Biochemist: The target is the HP domain of rat advillin: ESGPKYYPVEVLLKSQDQELPEDVDPTKKENYLSERDFVSVFGITRGQFVSLPGWKQLQLKKEAGLF

The starting antibody Fv, numbered sequentially along each chain, is: VH: EVQLVESGGGLVQPGGSLRLSCAASGFIFLVHKMNWVRQAPGKGLEWVGEIGGLGHDGTTHYAESVKGRFTISRDDSKNSLYLQMNSLKTEDTAVYYCARFPAIVPVSPNNRYAKAPWGQGTTVTVSS VL: DIVMTQTPLSLSVTPGQPASISCKSSQSLLKEHGEYLLNWVLQKPGQSPQRLIYEASNRASGVPDRFSGSGSGTDFTLKISRVEAEDVGVYYCMQDLGLVTFGQGTKLEIK

Modelled complex:
Amino acid sequence: ESGPKYYPVEVLLKSQDQELPEDVDPTKKENYLSERDFVSVFGITRGQFVSLPGWKQLQLKKEAGLF
Amino acid sequence: EVQLVESGGGLVQPGGSLRLSCAASGFIFLVHKMNWVRQAPGKGLEWVGEIGGLGHDGTTHYAESVKGRFTISRDDSKNSLYLQMNSLKTEDTAVYYCARFPAIVPVSPNNRYAKAPWGQGTTVTVSS
Amino acid sequence: DIVMTQTPLSLSVTPGQPASISCKSSQSLLKEHGEYLLNWVLQKPGQSPQRLIYEASNRASGVPDRFSGSGSGTDFTLKISRVEAEDVGVYYCMQDLGLVTFGQGTKLEIK
């Protein structure tokens, strides 16, 4: 019924000329990636990612342009 | 599966131009910084330059030896990386690789990026 | 640019014996949370390079545990506990703290 709302990674990236959708929390953009896109961006599953220290999660998000 | 495939190498005279391509598949290309690395015959690896992903404004940086002569670009809709080489010199003779130096993550048995992808290389020969 | 210096440049090893390769950087490779942005790359004869070690000490997927990386600051070491014939090739250290630079390479041969 209600499931996670996903956006293409291009929409979630920082952009000079685009606004994020209003329903996206800009501090948690990775939450709007499908599992397939999440693994494609970070190389690991969401479960593996959330088990990392917070500073490593931030480092990976910055590297991907999602922070 | 992650793949990088270079093409466009060949024989060219000094002062000439050549454009290399790198086709990427198996990952979301547009988020990732990409690199060109070259290897002259019998020599070590030499970084040529990089281009940032979309979230980093596609910013480029170049090795001093190629600055002003080489231009890196990308077409994210085609998952393709390019190296435009102008004013070629004999010392530019090398095998050219595209590479994605991967995100830094802890060891994981299923990390698909642990094997940092490199292409097979394309050979450029600059000779009279 | 960060200069990477490898020693030795050439190494000839009897199968089953250990090997050790040193890499020194012209400045610290330390990132803000204790990680060192130092990689080891192997290029086997006739092949493209492949990553062995990232963040100084982490083996890439599929790399045998006879390979180990260590070091800190500006001094790093790759060790092979028991060299096998398939280990022949050229080993490069590589940093990506700044713009990427490689060491000169160490050619490993079996004698």
């Amino acid at each position: 019924e209600s499931g996670p709302k996903y956006y293409p990674v291009e929409v979630l990236l920082k952009s000079q000329d685009q606004e994020l959708p209003e329903d996206v929390d800009p501090t948690k953009k990775e939450n709007y990636l499908s599992e397939r896109d999440f693994v494609s961006v970070f190389g690991i599953t969401r479960g593996q990612f959330v088990s990392l220290p917070g500073w490593k999660q931030l480092q990976l998000k910055k590297e991907a342009g999602l922070f | 599966e992650v793949q990088l495939v270079e093409s466009g190498g060949g024989l060219v005279q000094p002062g000439g131009s050549l454009r290399l391509s790198c086709a990427a598949s198996g990952f979301i290309f547009l988020v990732h910084k990409m690199n060109w690395v070259r290897q002259a015959p019998g020599k070590g690896l030499e970084w040529v330059g990089e281009i940032g992903g979309l979230g980093h404004d596609g910013t480029t940086h170049y090795a001093e030896s190629v600055k002003g002569r080489f231009t890196i670009s990308r077409d994210d809709s085609k998952n393709s990386l390019y190296l435009q080489m102008n004013s070629l010199k004999t010392e530019d003779t090398a095998v050219y690789y595209c590479a994605r130096f991967p995100a830094i993550v802890p060891v994981s048995p299923n990390n698909r990026y642990a094997k940092a992808p490199w292409g097979q290389g394309t050979t450029v020969t600059v000779s009279s | 640019d960060i200069v990477m210096t490898q020693t030795p440049l050439s190494l000839s090893v009897t199968p089953g014996q250990p090997a050790s390769i040193s890499c020194k950087s012209s400045q610290s490779l330390l990132k803000e949370h204790g990680e060192y942005l130092l990689n080891w790359v192997l290029q086997k004869p006739g092949q493209s390079p492949q990553r062995l070690i990232y963040e100084a000490s982490n083996r890439a997927s599929g790399v045998p545990d006879r390979f180990s990386g260590s070091g800190s600051g500006t001094d790093f070491t790759l060790k092979i506990s028991r060299v096998e014939a398939e280990d022949v090739g050229v080993y490069y250290c590589m940093q990506d703290l700044g713009l990427v630079t490689f060491g000169q390479g160490t050619k490993l041969e079996i004698k």

Structural biologist: All structures and outcomes here are computed, with effects judged at the predicted interface rather than measured.

Biochemist: What happens with VH I to N at position 28 and R to Q at position 112, plus VL H to Y at position 33?

Structural biologist: I28 contacts target D37 and S40, R112 meets target G43, and H33 rests on target W55. The mutations are predicted to be tolerated, without gain, so the starting design stays. No reliable pose emerges to explain why.

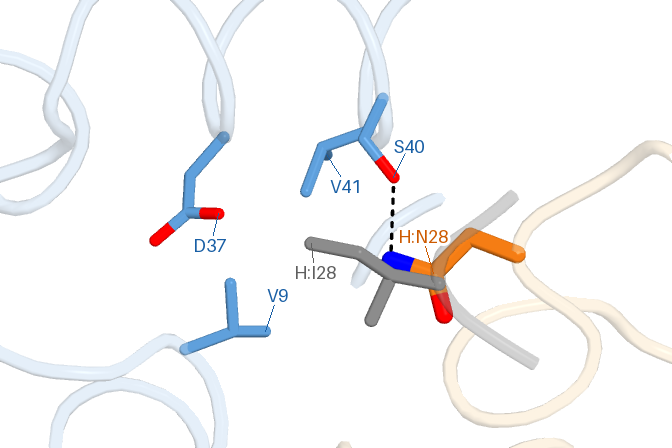
VH I to N at position 28, old side chain gray and new orange, with target V9, D37, S40 and V41 in blue. Only one of the repeated predictions is pictured each time, with dashes for its possible hydrogen bonds; a bond that most other predictions lack is treated as absent in the text.

Biochemist: And VH I to L at position 28, L to K at position 54 and R to L at position 112?

Structural biologist: L54, in CDR-H2, lies against target E10 and L13. This design scores far above the start and becomes the best design so far. K54 forms a salt bridge with target E10, L28 touches target V9 and S40, and L112 keeps the backbone hydrogen bond to target G43. VH V105 gains one to target K56. Charge pairing may help, though no mutation is isolated.

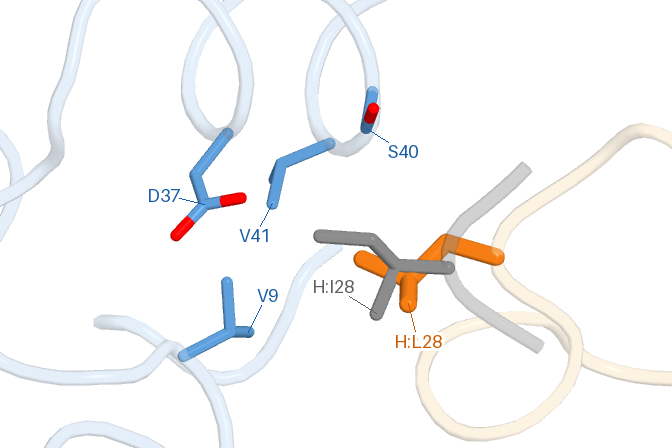
VH I to L at position 28, with target V9, D37, S40 and V41.

Biochemist: From there, VH L to I at position 30, I to V at position 104 and V to Q at position 107?

Structural biologist: I104, in CDR-H3, contacts target Q59 and E63, while the others only graze the target. The design scores about level and is set aside. V104 gains a backbone bond to target K56 as VH V105 loses its own, suggesting an even trade.

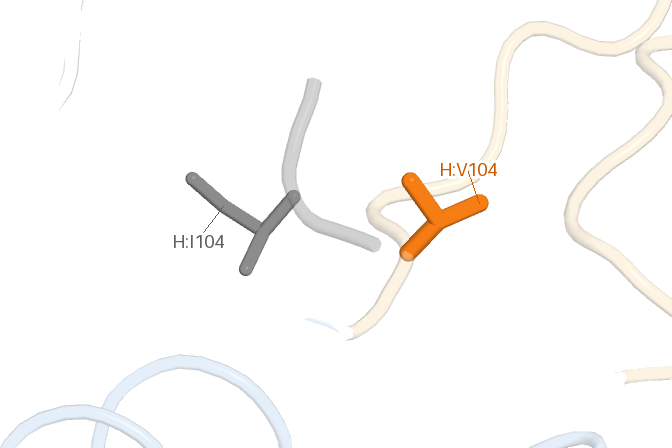
VH I to V at position 104, with the old binder overlaid on the new pose.

Biochemist: What about VH A to K at position 103 and Y to F at position 113, with VL E to Q at position 35?

Structural biologist: A103 brushes target E63, Y113 hydrogen-bonds to the target S40 backbone, and E35 contacts target W55 and Q59. The calculation favors this design, and it is carried forward. F113 lies against target V41, F42 and G43, VH H32 now bonds to S40, and K103 and Q35 preserve the earlier contacts. Phenylalanine may suit that nonpolar patch, but the charge changes could also contribute.

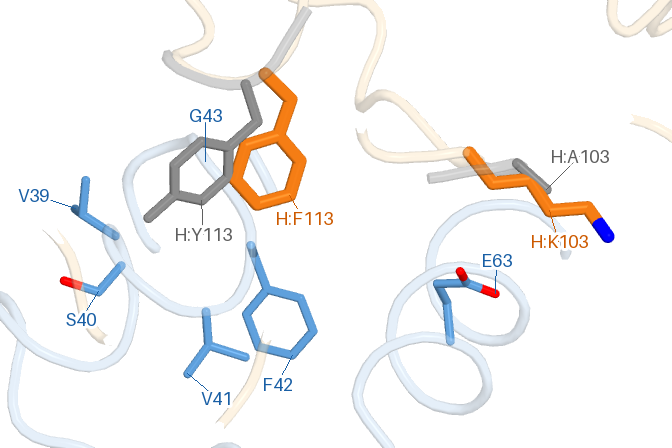
VH Y to F at position 113 and A to K at position 103, with target V39 through G43 and E63.

Biochemist: On that background, VH L to I at position 30, I to V at position 104 and V to Q at position 107?

Structural biologist: Here L30 touches target E10, I104 meets target Q59, L60 and E63, and V107 remains peripheral. The set is again predicted to be tolerated and is not kept. I30 retains E10 and V104 retains Q59 and E63, consistent with conservative swaps.

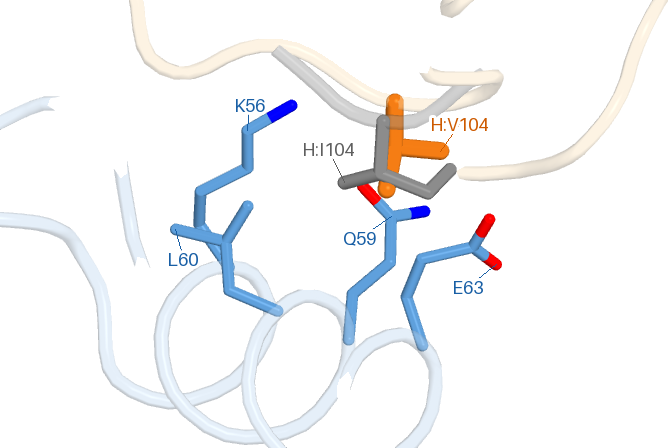
VH I to V at position 104, with target K56, Q59, L60 and E63.

Biochemist: How about VH H to N at position 56 and F to W at position 113, with VL Q to Y at position 35?

Structural biologist: H56 bonds to the target backbone at K62 and E63, F113 covers target V41 through G43, and Q35 bonds to target Q59. The result scores below the best design so far. The K62 and Q59 bonds disappear, and W113 bonds to target S40 but leaves V41 and F42. Any of these losses could matter.

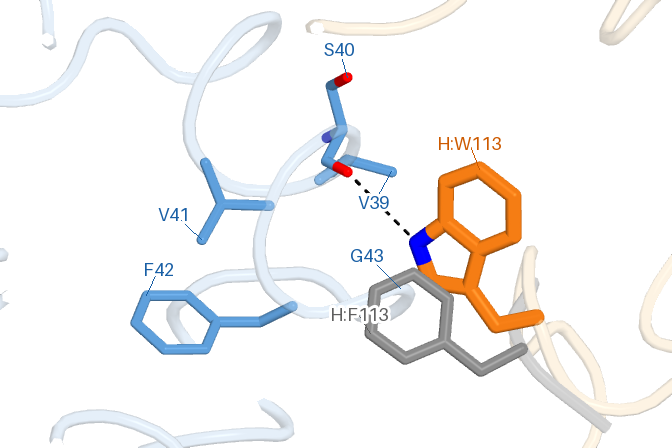
VH F to W at position 113, with target V39 through G43.

Biochemist: And VH G to K at position 52, I to V at position 104 and P to N at position 106?

Structural biologist: G52 has no lasting contact, while I104 and P106 share target L60, and P106 also touches target I44. The calculation is indifferent, so nothing is kept. The new residues make little contact, but VH V105 picks up I44, perhaps compensating.

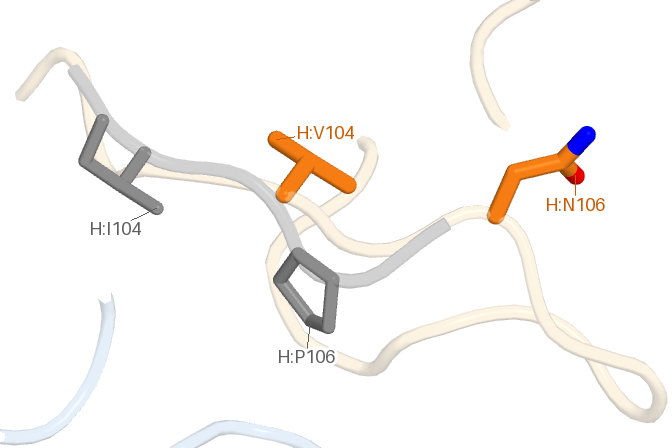
VH I to V at position 104 and P to N at position 106, with the old binder overlaid on the new pose.

Biochemist: What of VH L to I at position 30, P to G at position 102 and I to V at position 104?

Structural biologist: L30 and I104 sit as before, and P102 has no stable target partner. This is predicted to be slightly advantageous and becomes the best design so far. G102 brushes target E63, and VH K103 gains a backbone bond to it. Glycine may let the loop adjust, though it is never changed alone.

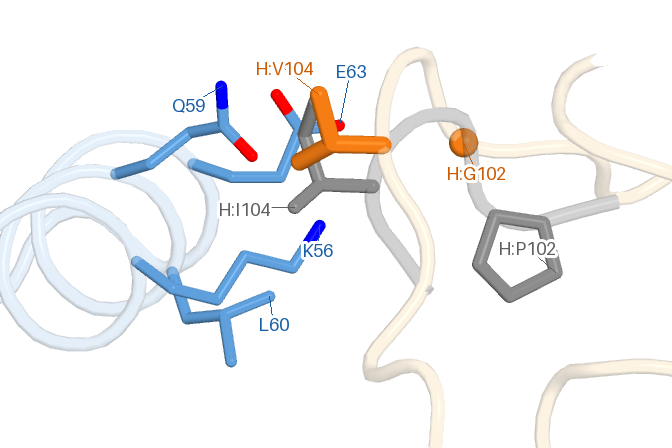
VH I to V at position 104 and P to G at position 102, with target K56, Q59, L60 and E63.

Biochemist: And VH F to L at position 101 and S to G at position 108, with VL D to N at position 96?

Structural biologist: Only S108 reaches the target, lightly, at I44 and Q48. The design is disfavored by the calculation. VH H56 loses its bond to target E63, and VH F113 leaves target V41, so the effect may be indirect, through loop shape.

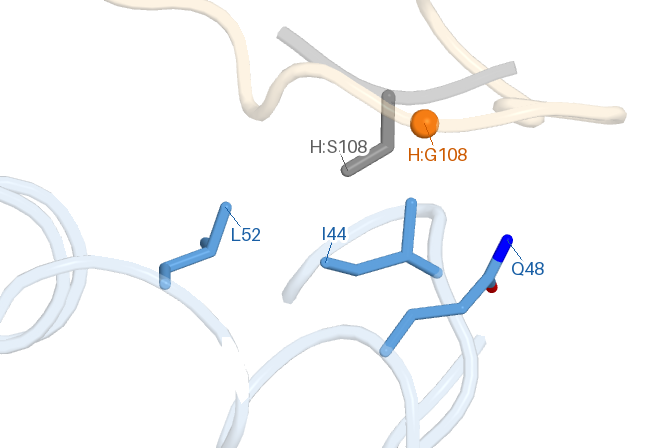
VH S to G at position 108, with target I44, Q48 and L52.

Biochemist: What about VH K to Y at position 103 and P to I at position 106, with VL H to S at position 33?

Structural biologist: K103 bonds to target E63, P106 contacts target I44 and L60, and H33 touches target W55. The combination is predicted to be severely damaging. Its pose is too uncertain to assign a cause.

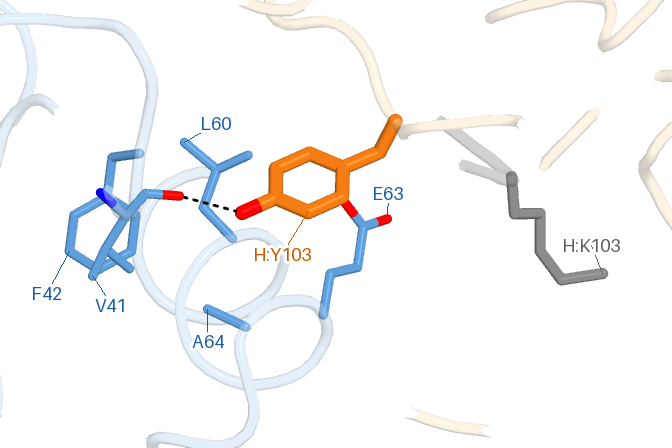
VH K to Y at position 103, old binder overlaid on the new pose, with target V41, F42, L60, E63 and A64.

Biochemist: Suppose VH K to Y at position 103 comes with VH S to L at position 108 and P to H at position 109?

Structural biologist: P109 makes a backbone bond to target Q48, which S108 brushes. This scores below the best design so far. Y103 nestles against target F42, L60, E63 and A64, but H109 loses Q48, and VH V104 leaves target Q59 and E63. The added packing apparently cannot offset the losses.

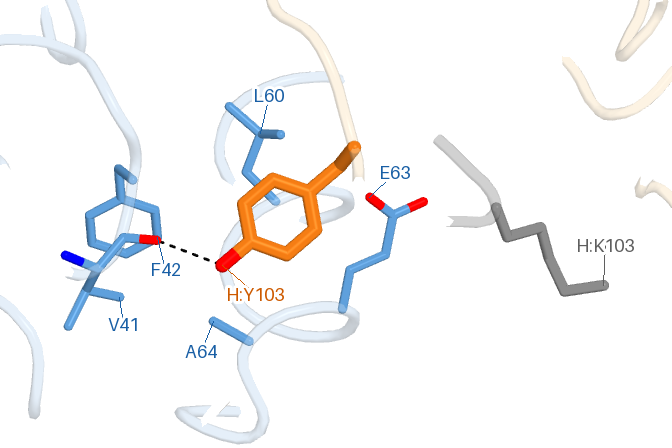
VH K to Y at position 103, old binder overlaid on the new pose, with target V41, F42, L60, E63 and A64.

Biochemist: And VH V to F at position 31, G to D at position 55 and D to S at position 57?

Structural biologist: V31 rests on target L13, G55 skims target L13 and G65, and D57 grazes target S15. The calculation strongly disfavors this design. Crowding near L13 is conceivable, but there is no dependable pose to check.

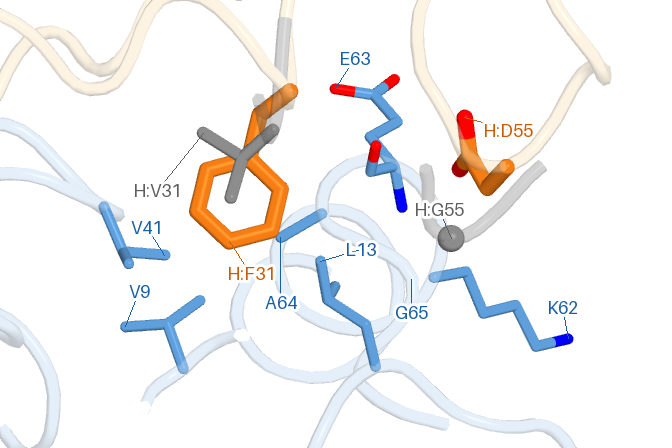
VH V to F at position 31 and G to D at position 55, with target residues including V9, L13 and G65.

Biochemist: How about VH L to D at position 28 and V to M at position 31, with VL H to L at position 33?

Structural biologist: L28 contacts target V9 and S40, V31 target L13, and H33 target W55. The design scores far below the best design so far. Its pose is uncertain, so a penalty for charge beside nonpolar V9 is only a guess.

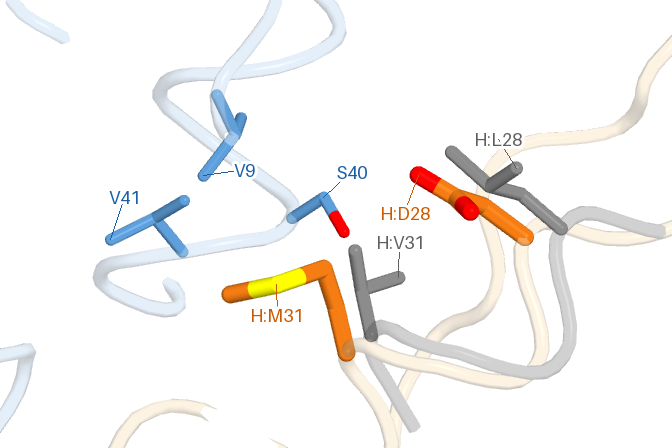
VH V to M at position 31 and L to D at position 28, old binder overlaid on the new pose, with target V9, S40 and V41.

Biochemist: And VH L to V at position 28 and F to L at position 113, with VL H to W at position 33?

Structural biologist: L28 and H33 sit as just described, and F113 spans target V41 through G43. These mutations are predicted to be very damaging. V28 and W33 gain contacts, but the pose shifts, L113 keeps only G43, and VH H56 and K103 lose their hydrogen bonds. Those losses probably outweigh the gains.

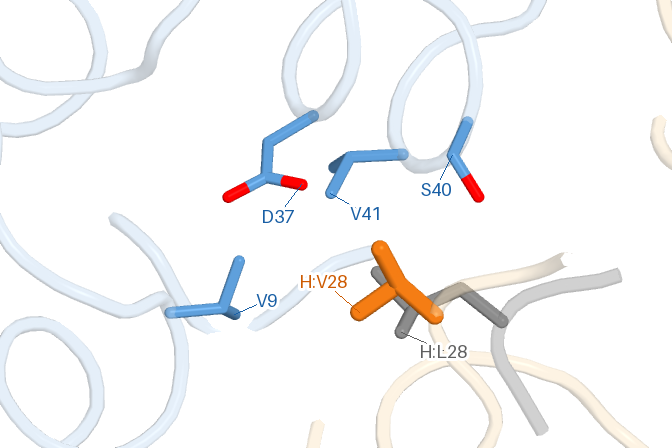
VH L to V at position 28, with target V9, D37, S40 and V41.

Biochemist: What about VH N to S at position 111 and L to T at position 112, with VL K to Q at position 31?

Structural biologist: N111 brushes target G43, L112 pairs with its backbone, and K31 touches target Q59. This is strongly disfavored by the calculation. S111 bonds to G43 and Q31 to Q59, but T112 loses the backbone pairing, and VH K103 and V104 lose contacts with target E63. CDR-H3 may be seated less well.

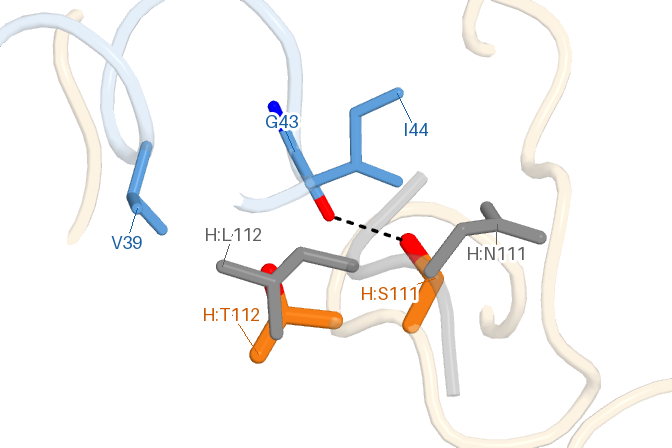
VH N to S at position 111 and L to T at position 112, with target V39, G43 and I44.

Biochemist: Which design is best overall?

Structural biologist: The one carrying VH L28, I30, K54, G102, K103, V104, L112 and F113, with VL Q35. It scores far above the start, with a confidently predicted interface: VH: EVQLVESGGGLVQPGGSLRLSCAASGFLFIVHKMNWVRQAPGKGLEWVGEIGGKGHDGTTHYAESVKGRFTISRDDSKNSLYLQMNSLKTEDTAVYYCARFGKVVPVSPNNLFAKAPWGQGTTVTVSS VL: DIVMTQTPLSLSVTPGQPASISCKSSQSLLKEHGQYLLNWVLQKPGQSPQRLIYEASNRASGVPDRFSGSGSGTDFTLKISRVEAEDVGVYYCMQDLGLVTFGQGTKLEIK

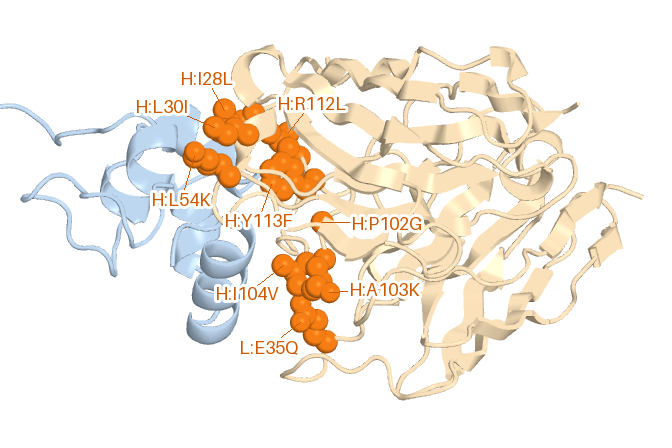
The final complex, target pale blue and binder pale orange, with side chains that differ from the start as orange spheres.

Biochemist: So what does this target want?

Structural biologist: The predictions favor aliphatic side chains at VH 28, 30 and 31 against target V9, E10 and L13, with VH K54 alongside. They favor phenylalanine at VH 113 over target V41 through G43, VH H56 bonding to target K62 and E63, and CDR-H3 backbone bonds to target G43, Q48, K56 and E63. VL H33 and Q35 cover target W55, and VL E55 pairs with target K56.

Because mutations come in groups, individual preferences remain inferences. Still, the predictions argue against combinations that enlarge VH 31, put leucine or tryptophan at VH 113, or trade backbone hydrogen bonds for extra packing.